Mutating a minibinder against a PemK/MazF family toxin

The target was a PemK/MazF family toxin from a type II toxin-antitoxin system of Hyphomicrobiales.

Target sequence: MVTSNATPNSWDVIIVPFPYSERLAEKRRPALVVSGDKLHQDGFVWIVMITGAGKPPRNGDLIIGDLASTGLPGASMVRTSKLATVEPDRILRRTGNLASGERANVSKAIQDFLAAG

The site spanned strands and loops, with nonpolar target residues such as Ile15, Pro30, Met49 and Pro73 lying among basic ones such as Lys27, Arg28, Arg29 and Lys55. The binder was a 74-residue minibinder.

Starting binder: SDELEKMIAEYAKIVAAEKDPVKKAKGEKLLAKAKAALEEMKKNPAGAQKMEILVMFYFDDLDDLLGLKGFDNQ

Predicted complex (target, then binder):
Amino acid sequence: MVTSNATPNSWDVIIVPFPYSERLAEKRRPALVVSGDKLHQDGFVWIVMITGAGKPPRNGDLIIGDLASTGLPGASMVRTSKLATVEPDRILRRTGNLASGERANVSKAIQDFLAAG
Amino acid sequence: SDELEKMIAEYAKIVAAEKDPVKKAKGEKLLAKAKAALEEMKKNPAGAQKMEILVMFYFDDLDDLLGLKGFDNQ
Repeated sequence: MVTSNATPNSWDVIIVPFPYSERLAEKRRPALVVSGDKLHQDGFVWIVMITGAGKPPRNGDLIIGDLASTGLPGASMVRTSKLATVEPDRILRRTGNLASGERANVSKAIQDFLAAG
Repeated sequence: SDELEKMIAEYAKIVAAEKDPVKKAKGEKLLAKAKAALEEMKKNPAGAQKMEILVMFYFDDLDDLLGLKGFDNQ
């Protein structure tokens, strides 16, 4: 169980609010925690967006094969190109976590987007 | 679920005002899917969290169709 003020665990699936649309109220969305304890100790969390797998594909999209621990519906994917920083008090709830066998592919997809040093 | 019902009503207004008949028809289908998922959420508590998230995904599809900008659909 995670309260809105608690630091999440890496690989948690969470619900977060997103920026106000000009025509609509602020929306809520699932997201995946991809940051580790070093960043969390400073009060920041990196997330990537989770969306329906039926959208036109983009580089870095990863369909989630093992959904059992996630709380997500079928045909969900991680869109690693949509990375954001949030503070823990923005997290509305936790729905589950990404299965351990899926995690390395997410990390690799994010690493592939980073600029070469 | 009150939040999801409010959002459905807002999308319904936008779809009703859509002048492009192809976009309007597509919007009506997506809206019907969102409404159906919300009704299933109400009928079956055991799957409600997954259905709630499915409604959120239909809202993403509506945003894409209608050109509504947000962080998660740019």

All structures and binding effects here were computed rather than measured, however plausible they seem. Each step mutated the baseline, meaning the best binder so far.

1. The mutations were E52V, K69R and F71A. In helix 3, Glu52 had formed a salt bridge with target Arg93. In the binder's tail, Lys69 had grazed target Ser21, and Phe71 had contacted target Phe18, Met49, Lys82 and Ala84. The predicted result was impaired binding. Val52 and Ala71 held no lasting contacts, and Arg69 sat near target Arg29 and Lys55. Lost packing and charge repulsion may both have contributed.

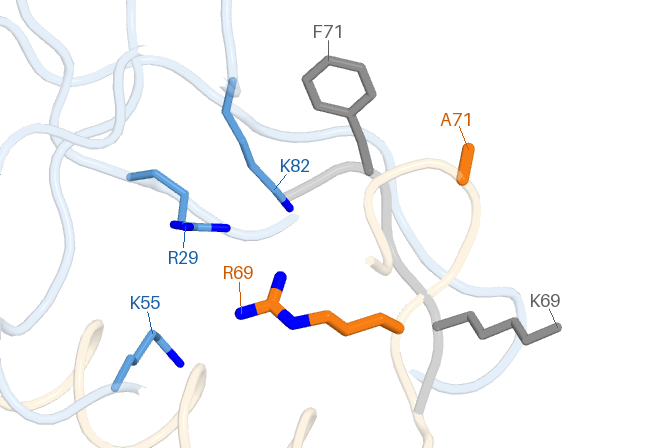
F71A and K69R near target Arg29, Lys55 and Lys82, with the old binder laid onto the new pose (old side chains gray, new ones orange, target residues blue). Only one of the repeated predictions is pictured each time, with dashes for its possible hydrogen bonds; some don't hold up in repeat predictions, and the text doesn't count them.

2. M56Q and D63E changed helix 3, where Met56 had rested on target Arg28 and Arg29, and Asp63 had paired with target Lys27. Predicted binding moved downward. Glu63 kept the salt bridge, but Gln56 reached only Arg28. A polar amide may lie against arginine stems less well than methionine does.

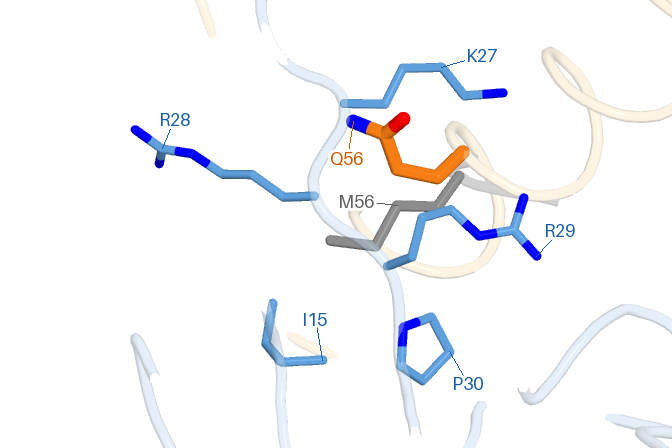
M56Q with target Arg28, Arg29 and Pro30.

3. K50V, E52M and D72W replaced Lys50, which had lain along target Gly71, Leu72 and Pro73; Glu52, the partner of target Arg93; and tail residue Asp72, which had touched target Arg29 and Met49. Against the baseline, the variant was predicted to be the weaker binder. Val50 lost Gly71, Met52 touched target Ile15 and Arg93, and Trp72 spread onto target Phe18, Val48 and Lys82 without the salt bridge to Arg29. The added packing apparently did not offset the losses.

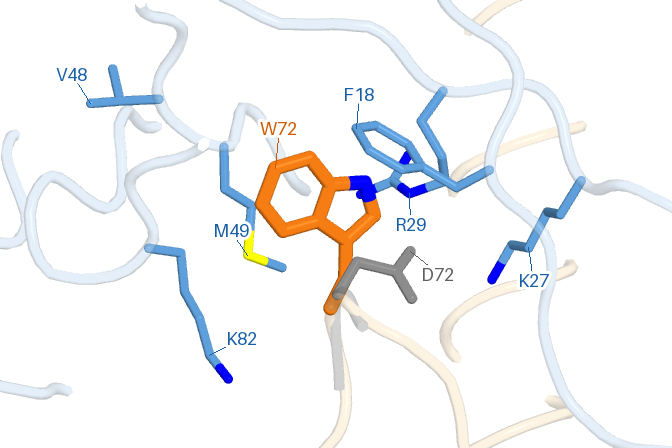
D72W with target Phe18, Arg29, Met49 and Lys82.

4. I14Y and F57S came next. Ile14 in helix 1 had touched target Arg23, and Phe57 in helix 3 had nestled among target Pro30, Ile50, Thr51, Gly52, Pro73 and Ser76. The pair greatly diminished predicted affinity. Tyr14 only brushed the target, and Ser57 had no stable contact. Vacating the phenylalanine's pocket was the likelier cause, though it was not tested alone.

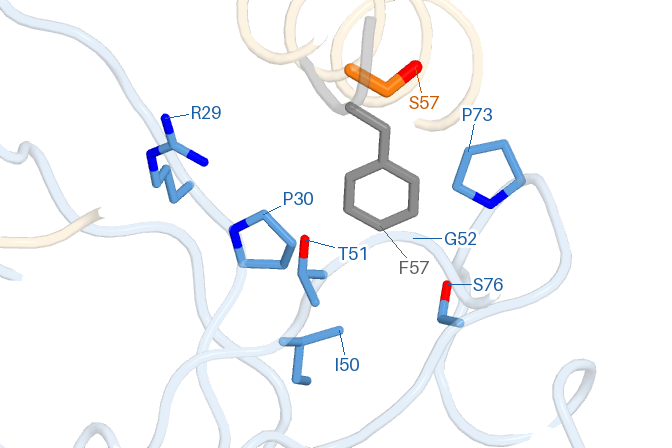
F57S with target Pro30, Ile50 and Pro73.

5. Q49K, K50Q and D60F altered helix 3. Gln49 had touched target Thr95, and Lys50 the target's Pro73 loop. Asp60 had formed salt bridges with target Lys27 and Arg29 and a hydrogen bond to target Thr51. A large impairment followed in the prediction. Lys49 moved to target Arg93, and Gln50 stayed on the loop. Phe60 lay against target Arg29, Pro30 and Thr51, probably a poor substitute for an acid in such basic surroundings.

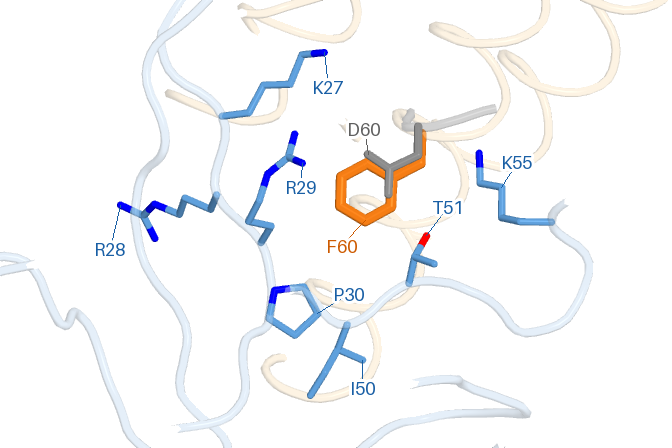
D60F with target Lys27, Arg29, Thr51 and Lys55.

6. Q49I, E52M and F59Y replaced helix 3 residues that had, respectively, touched target Thr95, paired with target Arg93 and grazed target Lys27. Predicted binding stayed about level, and the baseline was retained. Ile49 met target Gly71 and Thr95, Met52 met target Ile15 and Arg93, and Tyr59 remained peripheral. New packing may have compensated for the missing salt bridge.

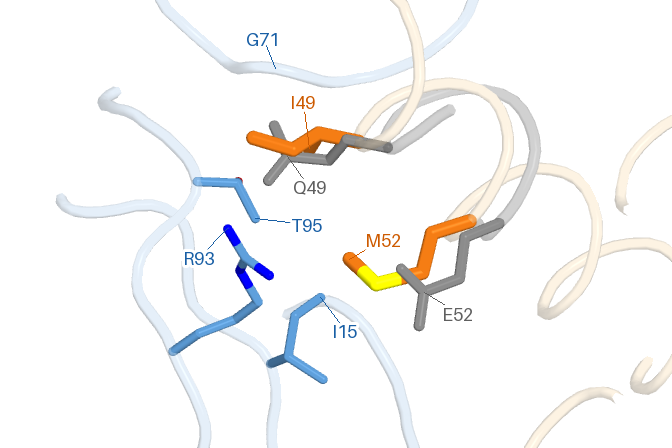
Q49I and E52M with target Ile15, Gly71, Arg93 and Thr95.

7. The mutations were I53N and D72N. Ile53 in helix 3 had sat among target Ile15, Pro30, Leu72 and Pro73, while Asp72 had paired with target Arg29. The variant was predicted to bind far more weakly than the baseline. It could not be placed reliably, leaving its contacts unknown. A polar group facing a nonpolar patch and a lost charge were both plausible causes.

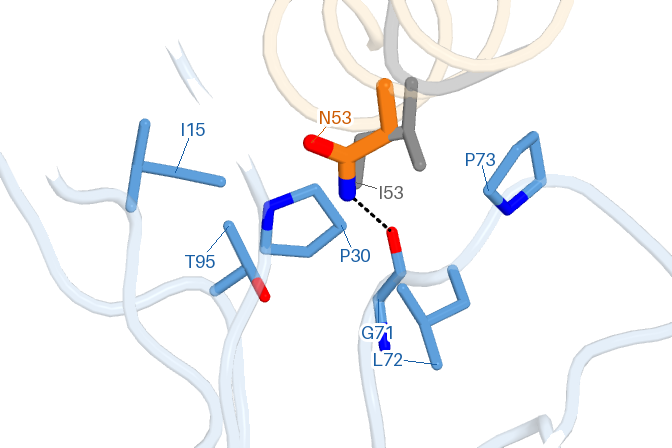
I53N with target Ile15, Pro30, Leu72 and Pro73.

8. I53P and D64F replaced the same isoleucine and Asp64, the helix 3 partner of target Lys55. Computed affinity fell sharply. No trustworthy binding arrangement emerged. Proline may have distorted the helix, and phenylalanine could not supply a salt bridge.

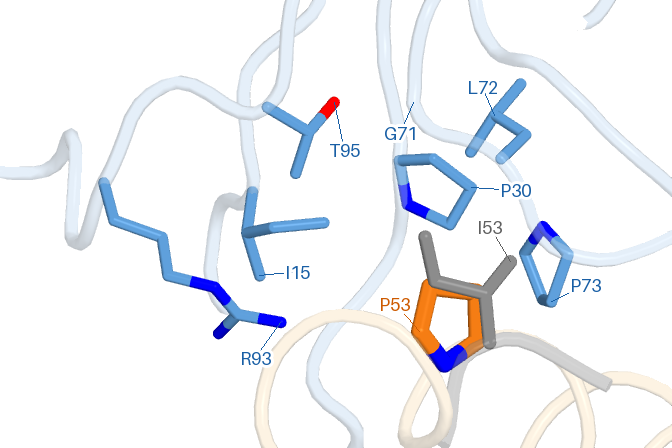
I53P with target Ile15, Pro30, Leu72 and Pro73.

9. K50L, L68H and N73Q were combined. Lys50 had lain on the target's Pro73 loop, while tail residues Leu68 and Asn73 had skimmed target Arg23 and Lys82, respectively. The predicted consequence was severe impairment. The binder's placement was uncertain, so contacts could not explain the result.

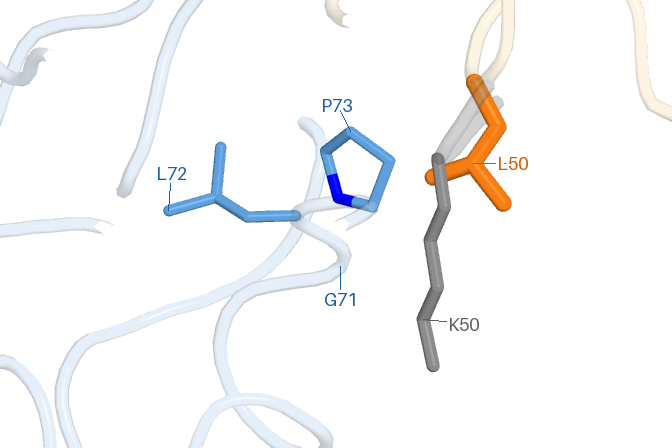
K50L with target Gly71, Leu72 and Pro73.

10. Q49L and M56E replaced Gln49, beside target Thr95, and Met56, against target Arg28 and Arg29. Modelled binding went steeply downward. Leu49 added target Arg93, while Glu56 left both arginines for target Lys27. As in step 2, position 56 seemed to need nonpolar packing despite the positive charges nearby.

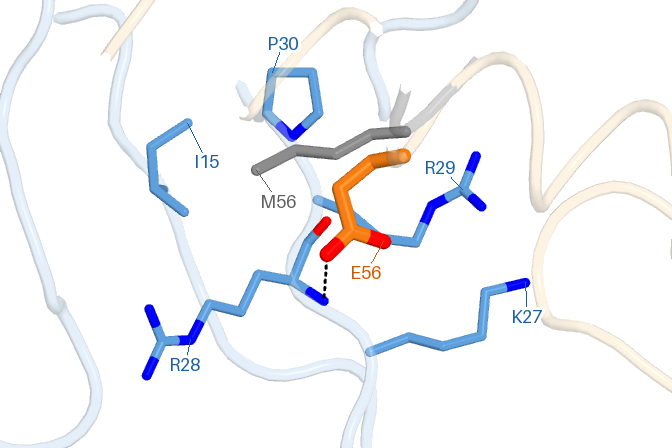
M56E with target Lys27, Arg28 and Arg29.

11. E3R and Q74E changed opposite ends of the binder. Glu3 in helix 1 had hardly reached target Glu26, and Gln74 had made a backbone hydrogen bond to target Lys82. The variant was predicted to be the stronger binder, and both mutations entered the baseline. Arg3 hydrogen-bonded to the backbone of Glu26 and leaned on target Arg28 despite their like charges, while Glu74 only grazed target Pro19. The new contacts, or removal of an acid near Glu26, may have helped.

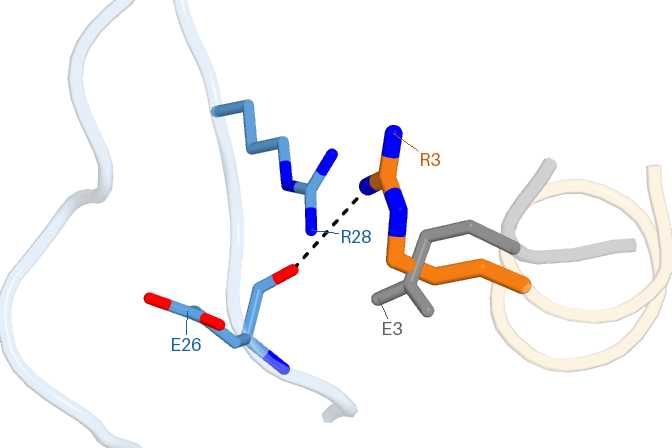
E3R with target Glu26 and Arg28.

12. D64Y and E74A removed the acids that had paired with target Lys55 and grazed target Pro19, respectively. Together they diminished predicted affinity. Tyr64 still rested on Lys55, and Ala74 merely brushed target Lys82. Ring packing probably did not replace the charge pair.

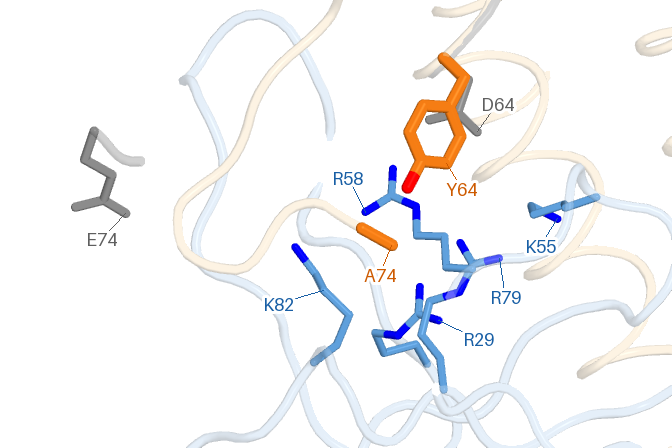
D64Y and E74A near target Lys55, Arg58 and Lys82, with the old binder laid onto the new pose.

13. The mutations were R3P, F71L and E74A. Arg3 had contacted target Glu26 and Arg28, Phe71 had no persistent contact in this baseline, and Glu74 had skimmed target Pro19. Enhanced binding was predicted, and all three were carried forward. Pro3 touched Arg28 without a like charge. Leu71 settled on target Met49, Thr51 and Lys82, with a backbone hydrogen bond to the last, and binder Glu10 gained a salt bridge to target Arg23. Less repulsion and a better seated tail were possible reasons.

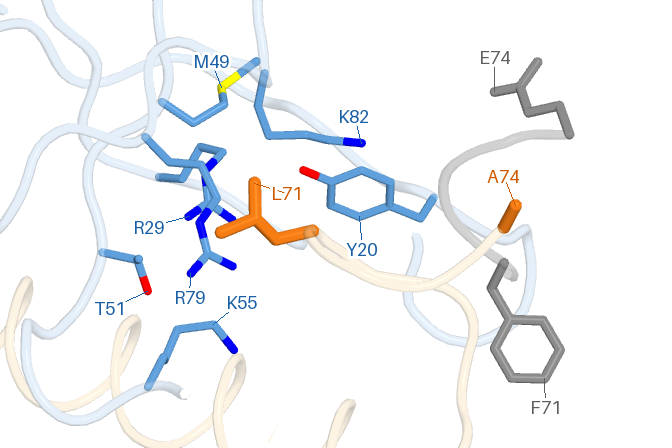
F71L and E74A near target Met49, Thr51 and Lys82, with the old binder laid onto the new pose.

14. F57H and D61E changed helix 3, where Phe57 had filled the pocket by target Pro30 and Pro73, and Asp61 had scarcely met target Lys55. The predicted direction for binding was downward. His57 hydrogen-bonded to target Arg29, Gly52 and Ser76 but lost both prolines, and Glu61 stayed marginal. Consistent with step 4, the pocket seemed to prefer a nonpolar ring.

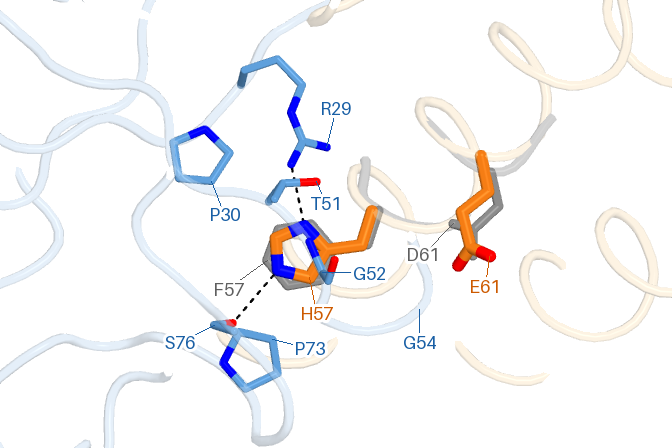
F57H and D61E with target Arg29, Pro30, Lys55 and Ser76.

15. M7L, Y11R and D64H came together. In helix 1, Met7 had touched target Leu24, Glu26 and Lys27, and Tyr11 had rested on Leu24 and hydrogen-bonded to Lys27. Asp64 had paired with target Lys55. The variant was expected to be much weaker than the baseline. Leu7 touched target Ala25 and Lys27, Arg11 made only glancing contacts, and His64 held none steadily. Loss of both the Leu24 packing and the salt bridge probably mattered.

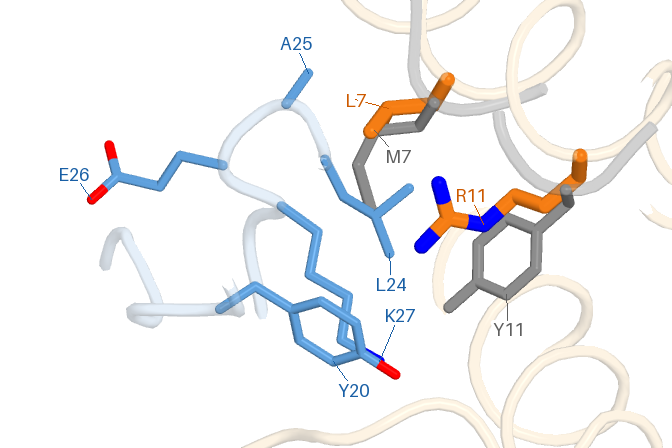
M7L and Y11R with target Leu24, Ala25 and Lys27.

16. E52D, I53V and M56F altered helix 3. Glu52 had paired with target Arg93, while Ile53 and Met56 had covered the patch around target Ile15 and Pro30. Predicted affinity was greatly diminished. Asp52 kept the salt bridge, but Val53 retained only target Pro73 and Phe56 only target Arg28. Shape therefore appeared to matter as well as nonpolar character.

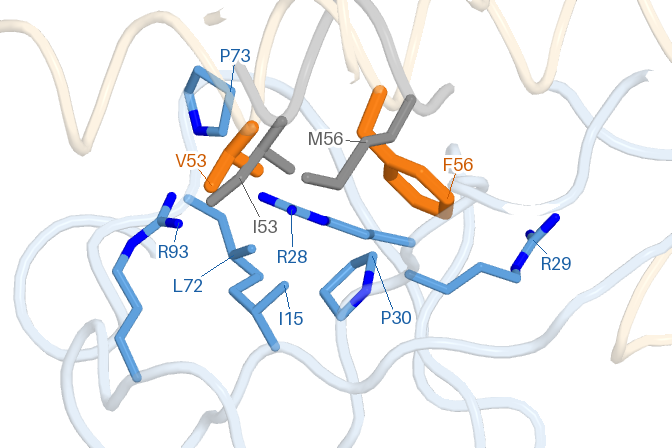
I53V and M56F with target Ile15, Arg28, Pro30 and Pro73.

The best design came from step 13. It differed from the start by E3P, F71L and Q74A and was predicted to bind far better, with a confidently modelled interface.

Final binder: SDPLEKMIAEYAKIVAAEKDPVKKAKGEKLLAKAKAALEEMKKNPAGAQKMEILVMFYFDDLDDLLGLKGLDNA

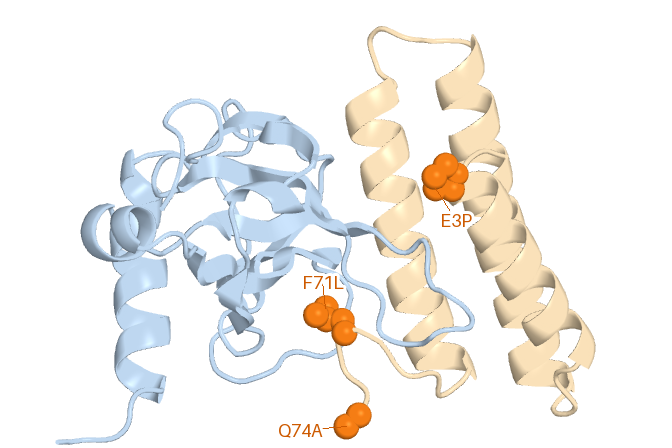
The final complex, with the target pale blue, the binder pale orange and side chains differing from the start as orange spheres.

The predictions favored an interface carried by binder helix 3: isoleucine at 53, flexible methionine at 56 and phenylalanine at 57, all around target Pro30, with Lys50 along the target's Pro73 loop. They also favored acids at binder positions 60, 63, 64 and 72 facing the target's basic residues. At the edges, the preferred binder had Met7 and Tyr11 on target Leu24, uncharged Pro3 beside target Arg28, and Leu71 on target Met49. Binder positions 49 and 52 tolerated nonpolar replacements in one combination.

Because mutations always came in groups, these preferences remained inferences. The predictions argued against polar or differently shaped residues at binder positions 53, 56 and 57, and against trading the acids at 60, 64 and 72 for aromatic rings, even where a ring touched more of the target.